The binder, an antibody Fv, covers a patch of loops and adjoining strands on an RNA-binding protein from the Terrabacteria group. The patch mixes acidic and basic side chains with a few nonpolar ones and exposed backbone. All structures and outcomes here come from structure prediction rather than measurement, and real binding may differ.

Target sequence: MINFKLETEYIELNKLLKVTQICSSGGIANHLITDKLVRVDGEIETRKRCKIRSGQRVTYKNKSILVE

Starting design: VH: EVQLVESGGGLVQPGGSLRLSCAASGLTDDDSASRWVRQAPGKGLEWVSLIRPLGTTYYADSVKGRFIISRHNSKNILYLQMNSLRAEDTAVYFCARVGSDDQSGVWGQGTAVTVSA VL: DIQLTQSPSFLSASVGDRVTITCRASQGDDSNAAWYQQKPGRAPKLLIYALDSLQSGVPSRFSGSGSGTVFTLTISSLQPEDFATYYCQQRDDYTRTFGQGTKLEIK

Predicted complex (target, then binder):
């Protein structure tokens, strides 16, 4: 479980995966997203720059990000 | 395997209130949003409400201010508190959750709500 | 809110036919589009998610596609069990809107 504290209204999904170190680069994050490997609130999300806000949970394999 | 069972439907007068419950059996994924969808007799599906994992709620315009989605502390029971009921709220109400391994959310069988004088 | 319009609202077809149902969104990206099947007295069943991914257990005769705000469900060779009502769904950040439905009946 990764807890990520938002200091803005939202963070883009690809950036969230990078800053939480699930991915080493934005390019890798983009590939995971477009390959239908990333879920937002349990649903597959394919929009690379999907806006993620407080109250949402992002998952990839066995890793989970709780966005606060 | 997760199964969802809705309950609490029935006949109610306009202006009345009713609380629907959705009990989950089996292991559930706490990472998923939960939702209510309704279907009026002979009509299509209408999204009603959504609650996200941390409790943020969203409502369709048609029910905003009258309906309240919530969860029990255990997160195995989803509720829909329906206030100020109107004839157009008459429908079968389904609860749904998304499964952990795909987008095929688990749906309950529905509970019927009839609002009439 | 996103408005979804399905066409046709009603479709009569024979077993073995190829049928296509179209959904037009008022705005947004079709990459998260989904299709559901519903038979009378039953809960909806997911067929297609994320535009073109086939849900597990759904026959390969079902397929999804789309571009921009338009997306389609295709059944390549209609079977007797496919007569049902079909709904498209698209989501934005907050809502999960359904189309009005397409009733597919036997000719």
């Amino acid at each position: 479980m990764i807890n990520f504290k938002l200091e803005t209204e939202y963070i883009e999904l690809n950036k969230l995966l990078k800053v939480t170190q699930i991915c080493s680069s934005g390019g890798i994050a983009n590939h995971l997203i477009t390959d239908k490997l990333v879920r937002v609130d349990g649903e597959i999300e394919t929009r690379k720059r999907c806006k993620i806000r407080s109250g949402q949970r992002v998952t990839y394999k066995n890793k989970s990000i709780l966005v606060e | 395997e997760v199964q969802l069972v809705e309950s609490g439907g029935g006949l109610v007068q306009p202006g009345g209130s009713l609380r629907l419950s959705c009990a989950a059996s089996g292991l559930t994924d706490d990472d998923s949003a939960s939702r209510w969808v309704r279907q009026a007799p002979g009509k299509g599906l209408e999204w009603v409400s959504l609650i996200r994992p941390l409790g943020t709620t969203y409502y369709a315009d048609s029910v905003k201010g009258r309906f309240i989605i919530s969860r029990h502390n255990s997160k195995n029971i989803l509720y829909l508190q329906m206030n100020s009921l109107r004839a157009e709220d008459t429908a079968v109400y389904f609860c749904a959750r998304v499964g952990s391994d795909d987008q095929s959310g688990v749906w309950g069988q529905g509970t019927a709500v009839t609002v009439s004088a | 809110d996103i408005q979804l319009t399905q066409s046709p609202s009603f479709l009569s077809a024979s077993v073995g036919d190829r049928v296509t149902i179209t959904c037009r969104a008022s705005q947004g990206d079709d990459s998260n589009a989904a299709w559901y099947q519903q038979k009378p007295g039953r809960a909806p069943k997911l067929l297609i998610y994320a535009l073109d991914s086939l849900q597990s257990g759904v026959p390969s005769r079902f397929s999804g596609s789309g571009s921009g705000t338009v997306f389609t469900l295709t059944i390549s060779s209609l079977q007797p069990e496919d007569f049902a009502t079909y709904y498209c769904q698209q989501r934005d950040d907050y809502t999960r809107t359904f189309g009005q439905g397409t009733k597919l009946e036997i000719k």

Binder residues carry H: for the heavy chain or L: for the light chain, and target residues have no prefix. Numbering runs sequentially along each chain, without an antibody scheme.

At the start, the heavy chain lies over D41, G42 and the strand residues G55 to R57 and L66. The light chain covers K36, the stretch from I44 to R47, and R53. Between them, E43 forms salt bridges with H:R35, L:R91 and L:R96. The starting design serves as the first working design, and each trial is made from the working design and compared with it.

Trial 1 combines H:L54I, H:D101E and L:N32E, and is predicted to weaken binding. Beforehand, H:L54 rests on G55 and L66, the H:D101 backbone hydrogen-bonds to R39, and L:N32 hydrogen-bonds to E45 and T46. The variant cannot be placed reliably, so its contacts are unknown. A new carboxylate near E45 may be repelled, though any of the substitutions could be responsible.

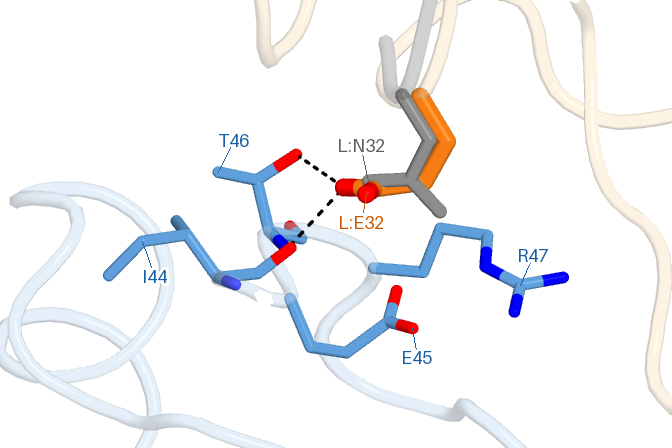
L:N32E beside I44, E45, T46 and R47, with the old side chain gray, the new one orange and target residues blue, as in all close-ups. Dashes in these pictures mark polar contacts in a single prediction; the text counts only contacts that most of the models share.

Trial 2, H:D101N with H:Q103N, comes out about level in the prediction. Position H:101 gives up its backbone hydrogen bond and only grazes R39, while the shorter amide at H:103 no longer reaches I44. These CDR-H3 contacts seem to contribute little here, and the starting design stays.

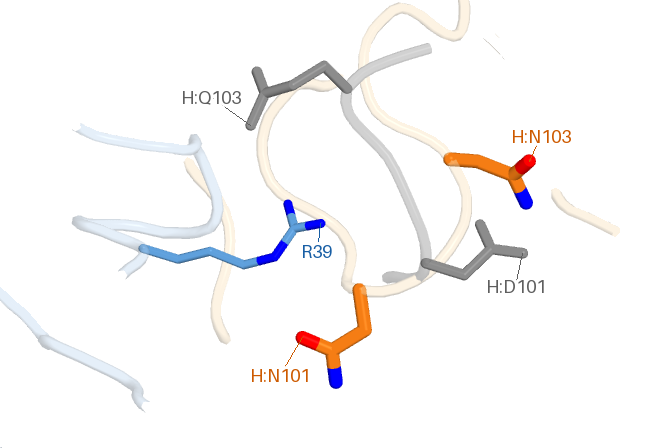
H:Q103N and H:D101N near R39, with the old binder laid onto the new pose.

Trial 3 introduces H:R52A, H:V98Y and L:D93S, and is inferior by the score. The substitutions remove the side chains that pair with D41 (H:R52) and with R47 and R53 (L:D93), and put a large ring where valine lies against G42 and E43. No dependable pose emerges, so lost charge pairs and crowding cannot be told apart.

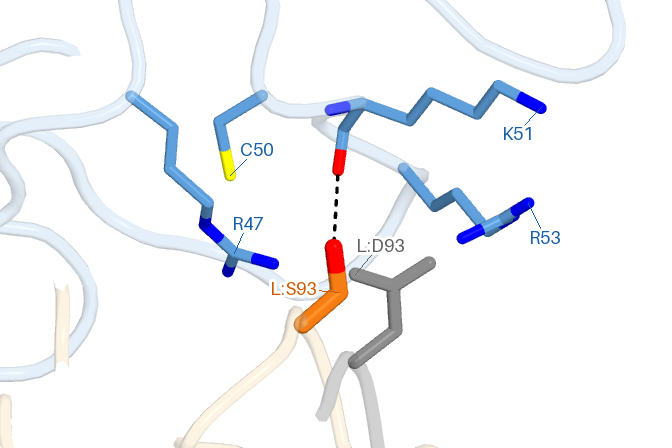
L:D93S with R47, C50, K51 and R53.

In trial 4, H:R52T and L:N32Q are predicted to strengthen binding. H:T52 trades the arginine's salt bridge with D41 and contact with Q56 for a hydrogen bond to the G55 backbone. Its neighbors join in, H:L54 bonding backbone to backbone with G55 and H:T56 bonding to the S54 backbone. The smaller residue may let CDR-H2 settle against this edge of the target. In CDR-L1, the longer glutamine still bonds to T46, reaches the backbones of I44 and T46, and lies along E45 and R47. The credit cannot be divided, and both substitutions enter the working design.

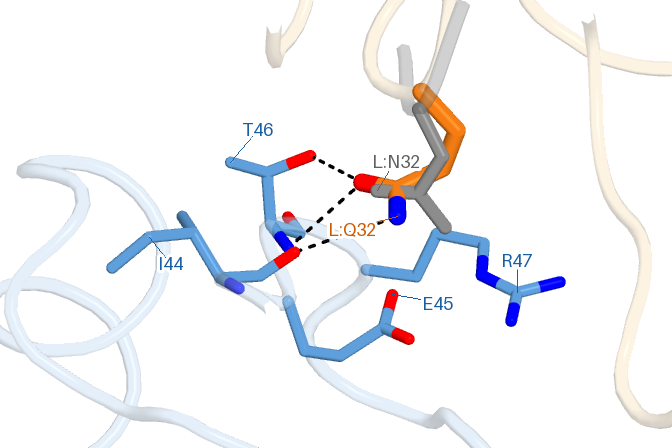
L:N32Q among I44, E45, T46 and R47.

With H:D31S and L:A50G, trial 5 falls behind in the prediction. In the working design, H:D31 forms a salt bridge with R57. Serine still touches R57 and keeps the backbone bond to G42, but cannot pair charges. Glycine at L:50 retains the backbone bond to K36 and loses the methyl group's packing, although L:S53 now leans on that lysine. Both substitutions seem to give up contact for little return.

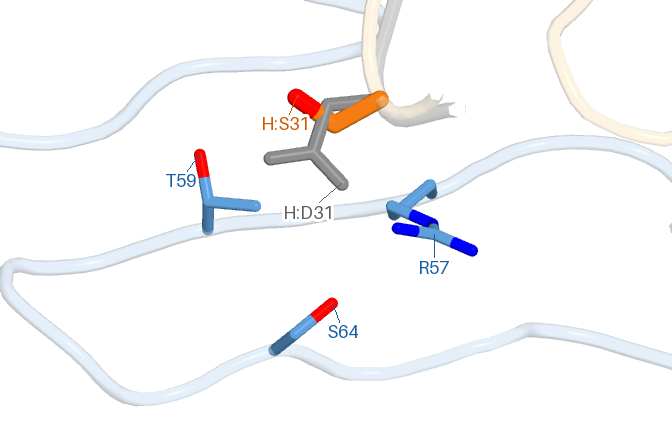
H:D31S near R57, T59 and S64.

Trial 6 pairs H:L54S with L:A50E, and predicted binding weakens sharply. H:L54 and L:A50 each provide a backbone hydrogen bond and nonpolar contact, to G55 and K36 respectively. With polar replacements, the binder has no reliable placement. Glutamate might seem a good partner for K36, but L:D52 already fills that role in the starting design, and serine offers little of leucine's packing surface.

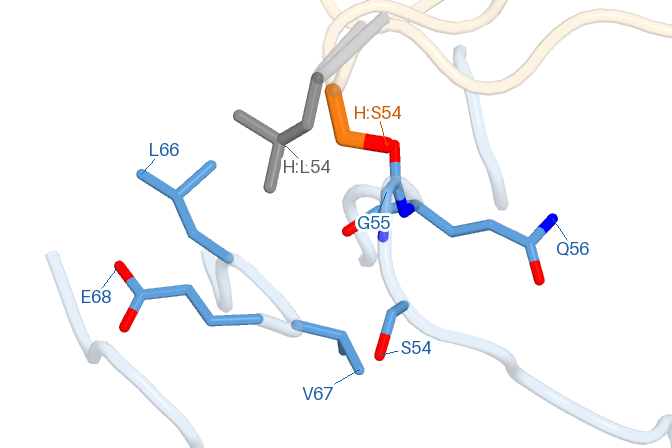
H:L54S near S54, G55, Q56, L66, V67 and E68, with the variant laid onto the earlier design's pose.

Trial 7 brings H:D31L, H:S32F and H:V98A, and is superior by the score. Leucine gives up the salt bridge to R57 and the backbone bond to G42, yet stays against R57, plausibly on the nonpolar part of its side chain. H:F32 covers G42, which serine hardly reached, and H:A98 keeps G42 while letting go of E43. Elsewhere, L:D93 loses its bridge to R47 and settles against K51 and R53. Glycine leaves an open surface that a ring may suit, though no substitution is tested alone. All three are carried forward.

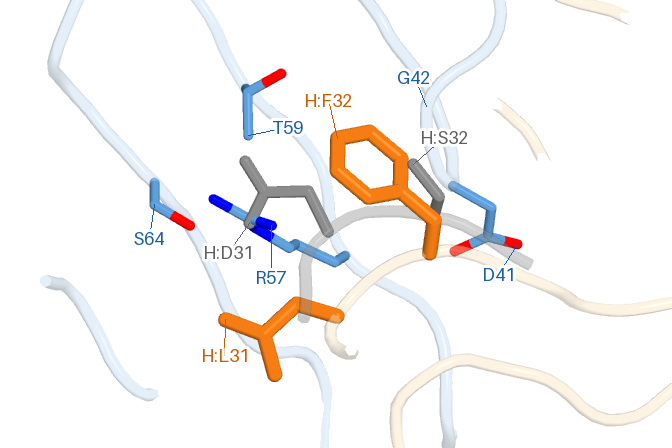
H:D31L and H:S32F with D41, G42, R57, T59 and S64.

Trial 8, with H:T52L, H:L54V and H:A98L, comes out far behind in the prediction. Positions H:52 and H:54 both lose their hydrogen bonds to G55, though valine still meets G55 and L66. The H:T56 bond to S54 and the contact of H:P53 with R57 go too. H:L98 extends to E43, and H:R35 loses its salt bridge there, which suggests that extra bulk disturbs the charge pairing.

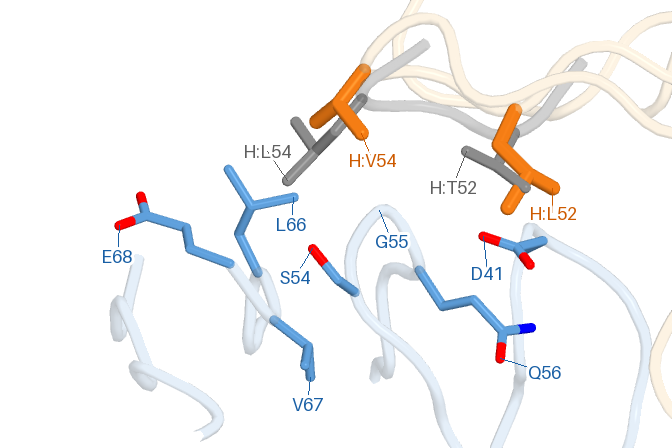
H:L54V and H:T52L with D41, S54, G55, Q56 and L66 to E68.

H:T52N and H:D102P make up trial 9, which is predicted to weaken binding. Asparagine touches G55 without making threonine's hydrogen bond, so polarity alone seems insufficient at H:52. Proline removes the salt bridge that H:D102 makes with R39 in the working design. H:L54 picks up E68, while L:D93 leaves K51.

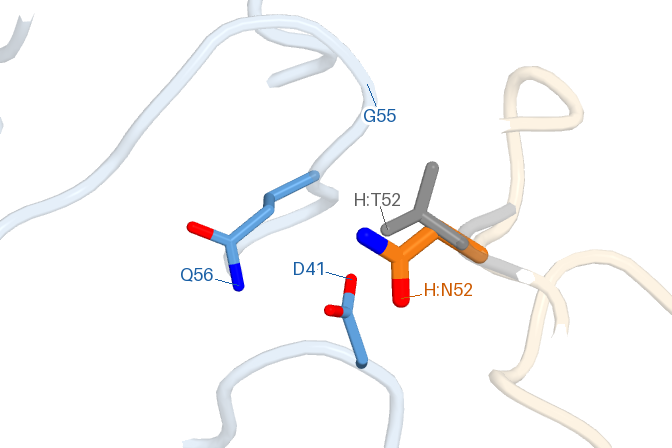
H:T52N beside D41, G55 and Q56.

In trial 10, H:L31H and L:Q32K prove far inferior by the score. Histidine still lies against R57. Lysine, however, exchanges glutamine's bond to the I44 backbone and its packing on E45 and R47 for contact with T46 alone. L:D30 and L:D93 engage R47, apparently without compensating. The contacts change more at L:32, where a positive charge may sit poorly near R47, but histidine could also contribute.

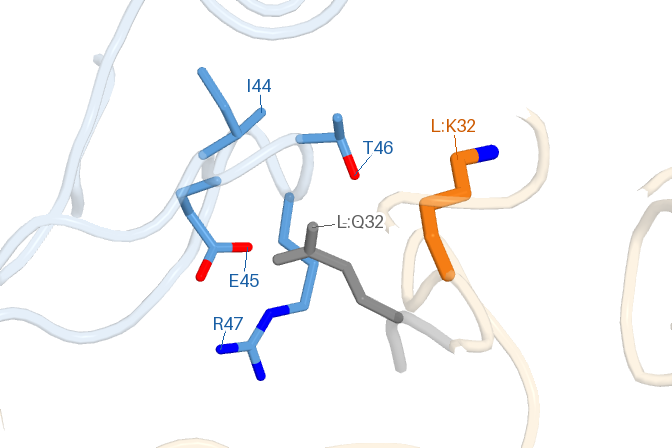
L:Q32K among I44, E45, T46 and R47.

Trial 11 makes H:R35Q and L:A50Y, and a large loss of binding is predicted. Glutamine cannot replace the salt bridge from H:R35 to E43, and tyrosine needs much more room than the alanine that fits against K36. Either could be disruptive, but the pose is too uncertain to show which.

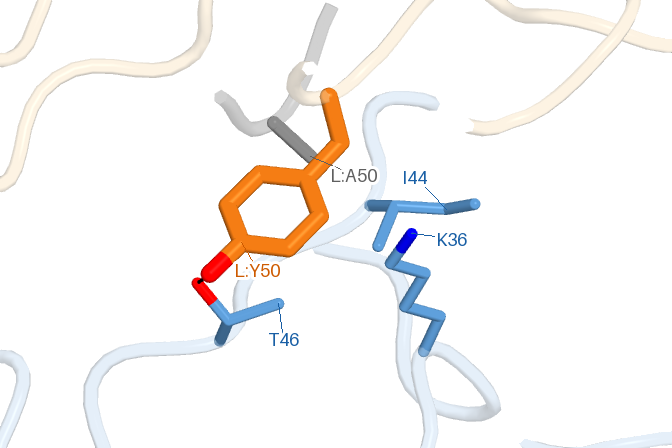
L:A50Y near K36, I44 and T46.

The prediction puts trial 12, H:L31A with H:A98K, far behind. Alanine scarcely reaches R57, where leucine makes firm contact. Lysine at H:98 touches E43 instead of G42 but forms no salt bridge, perhaps because that glutamate already has basic partners. A new contact between L:Y94 and R53 does not make up the difference.

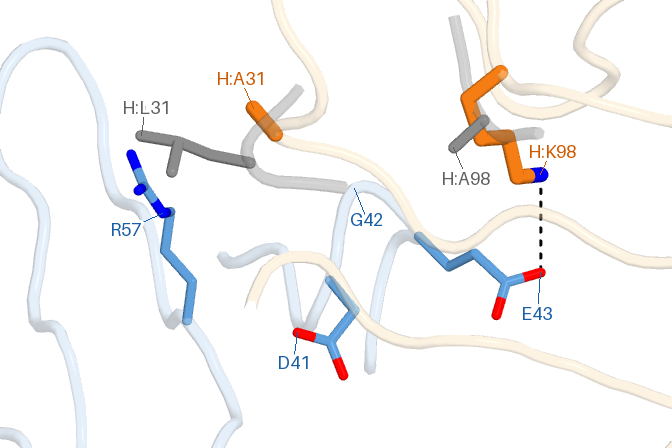
H:A98K and H:L31A with D41, G42, E43 and R57.

Trial 13 combines H:A33T, H:L54I and L:D93A, and is much inferior by the score. Threonine adds bulk where H:A33 meets D41, isoleucine moves a branch next to the backbone that bonds with G55, and alanine removes the charge paired with R53. With no trustworthy pose, each remains only a possible cause.

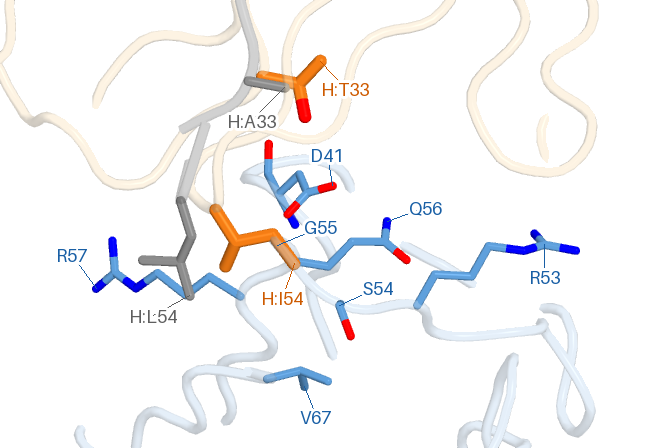
H:L54I and H:A33T with D41, R53 to R57 and V67, with the variant laid onto the earlier design's pose.

Trial 14, H:L31G with H:T52L, is predicted to weaken binding greatly. Glycine leaves R57 almost uncovered. H:L52 rests on G55 and Q56 but has no hydroxyl to bond with the backbone, repeating a loss seen in trial 8. L:D93 regains its bridge to R47 while losing its packing on K51 and R53.

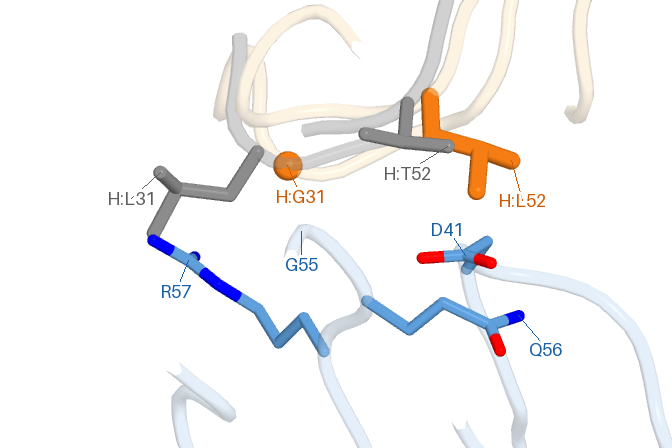
H:T52L and H:L31G with D41, G55, Q56 and R57.

With H:L54V, L:Q32D and L:R91K, trial 15 lands far behind in the prediction. Valine again keeps its packing but loses the backbone bond to G55, and H:P53 comes off R57. Aspartate at L:32 gains a salt bridge with R47, at the price of the I44 backbone bond and a close approach to the like-charged E45. L:K91 preserves the arginine's bridges to E43 and E45, and is likewise close to the positive R47. The changes at H:54 and L:32 look the more costly.

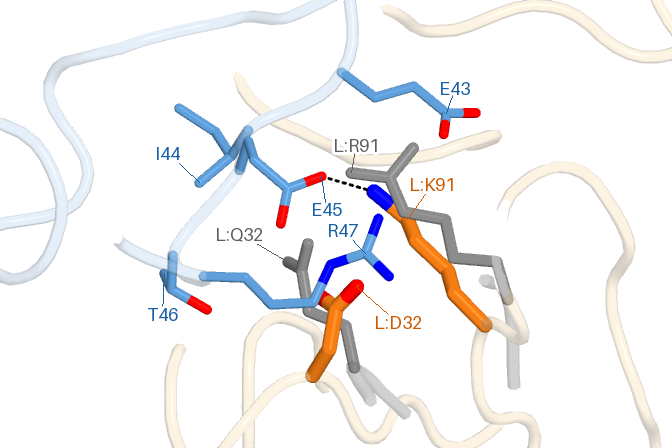
L:R91K and L:Q32D with E43, I44, E45, T46 and R47.

Trial 16 joins H:Q103N and L:R91K, and comes out ahead in the prediction. H:Q103 has no stable contact in the working design, whereas asparagine hydrogen-bonds to R39 and the I44 backbone, and H:S104 gains a bond to E43. L:K91 holds both E43 and E45 without the arginine's close approach to R47, which probably eases repulsion. Neither behaves this way in its earlier appearance, in trial 2 or 15, so the surrounding residues seem to matter. Both join the working design.

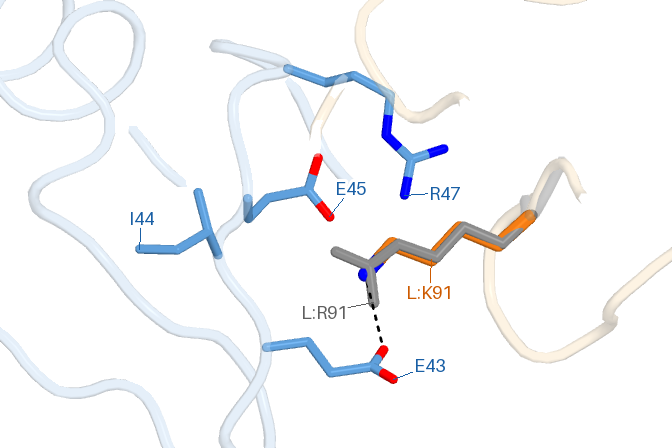
L:R91K with E43, I44, E45 and R47.

In trial 17, H:R35K and L:S53K are predicted to weaken binding severely. Despite keeping the charge, lysine at H:35 loses the salt bridge to E43, perhaps for lack of arginine's reach. L:K53 gives up serine's hydrogen bond to K36 and offers a like charge instead. The bonds from H:N103 to R39 and H:S104 to E43 also disappear, and new backbone bonds involving D41 and T46 do not offset the losses.

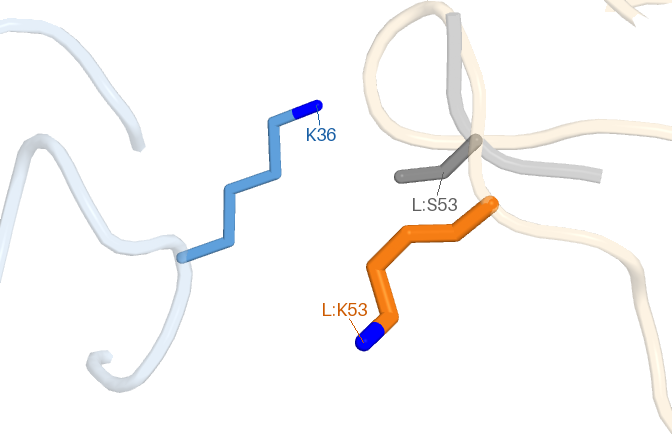
L:S53K beside K36.

Trial 18, H:D102G with H:G105A, is inferior by the score. H:D102 only brushes R39 and G42 at this stage, glycine only brushes R39, and neither residue at H:105 holds the target. Direct contacts therefore explain little. H:N103 loses its bond to R39 and L:D29 leaves R47, so moving a glycine within CDR-H3 may alter the loop's shape.

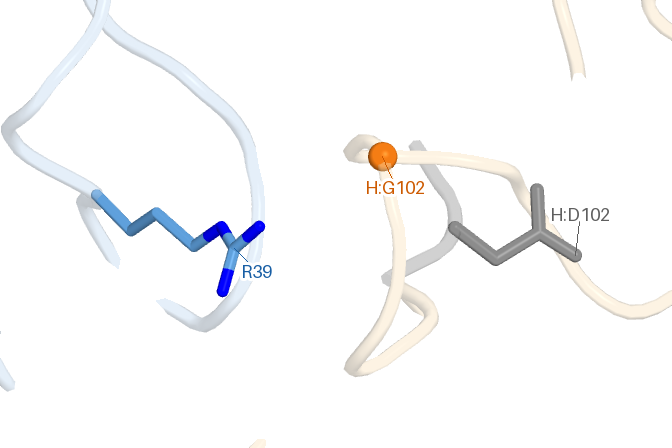
H:D102G near R39, with the old binder laid onto the new pose.

The best design overall is that of trial 16, carrying H:D31L, H:S32F, H:R52T, H:V98A, H:Q103N, L:N32Q and L:R91K. It is far superior to the start by the score, and its interface is predicted with confidence.

Final design: VH: EVQLVESGGGLVQPGGSLRLSCAASGLTDDLFASRWVRQAPGKGLEWVSLITPLGTTYYADSVKGRFIISRHNSKNILYLQMNSLRAEDTAVYFCARAGSDDNSGVWGQGTAVTVSA VL: DIQLTQSPSFLSASVGDRVTITCRASQGDDSQAAWYQQKPGRAPKLLIYALDSLQSGVPSRFSGSGSGTVFTLTISSLQPEDFATYYCQQKDDYTRTFGQGTKLEIK

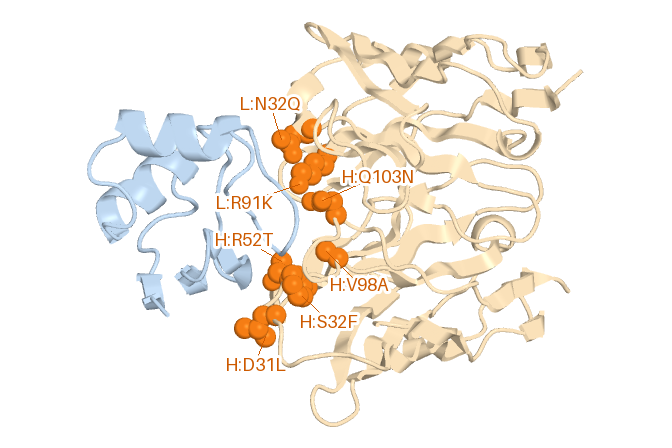
The whole final complex, with the target pale blue, the binder pale orange and side chains that differ from the start as orange spheres.

The predictions favor a binder that surrounds E43 with basic side chains: arginine at H:35 and L:96, and lysine at L:91, which also pairs with E45. Aspartates at L:52 and L:93 answer K36 and R53. Exposed target backbone is best met by neutral polar groups, with threonine at H:52 and H:56 for G55 and S54, and asparagine at H:103 for I44 as well as the R39 side chain. Glutamine at L:32 suits the mixed charges around E45, T46 and R47. Nonpolar contact comes from leucines at H:31 and H:54 against R57, G55 and L66, and from alanines at H:98 and L:50 against G42 and K36. Phenylalanine at H:32 belongs to the favored set, though its contact with G42 is not evident in the final interface.

The predictions disfavor either charge at L:32, bulk at H:98 or L:50, very small residues at H:31, and replacement of H:R35, H:T52 or H:L54, even by similar residues. Because every trial changes several positions, these preferences are inferences, firmest where the same pattern recurs.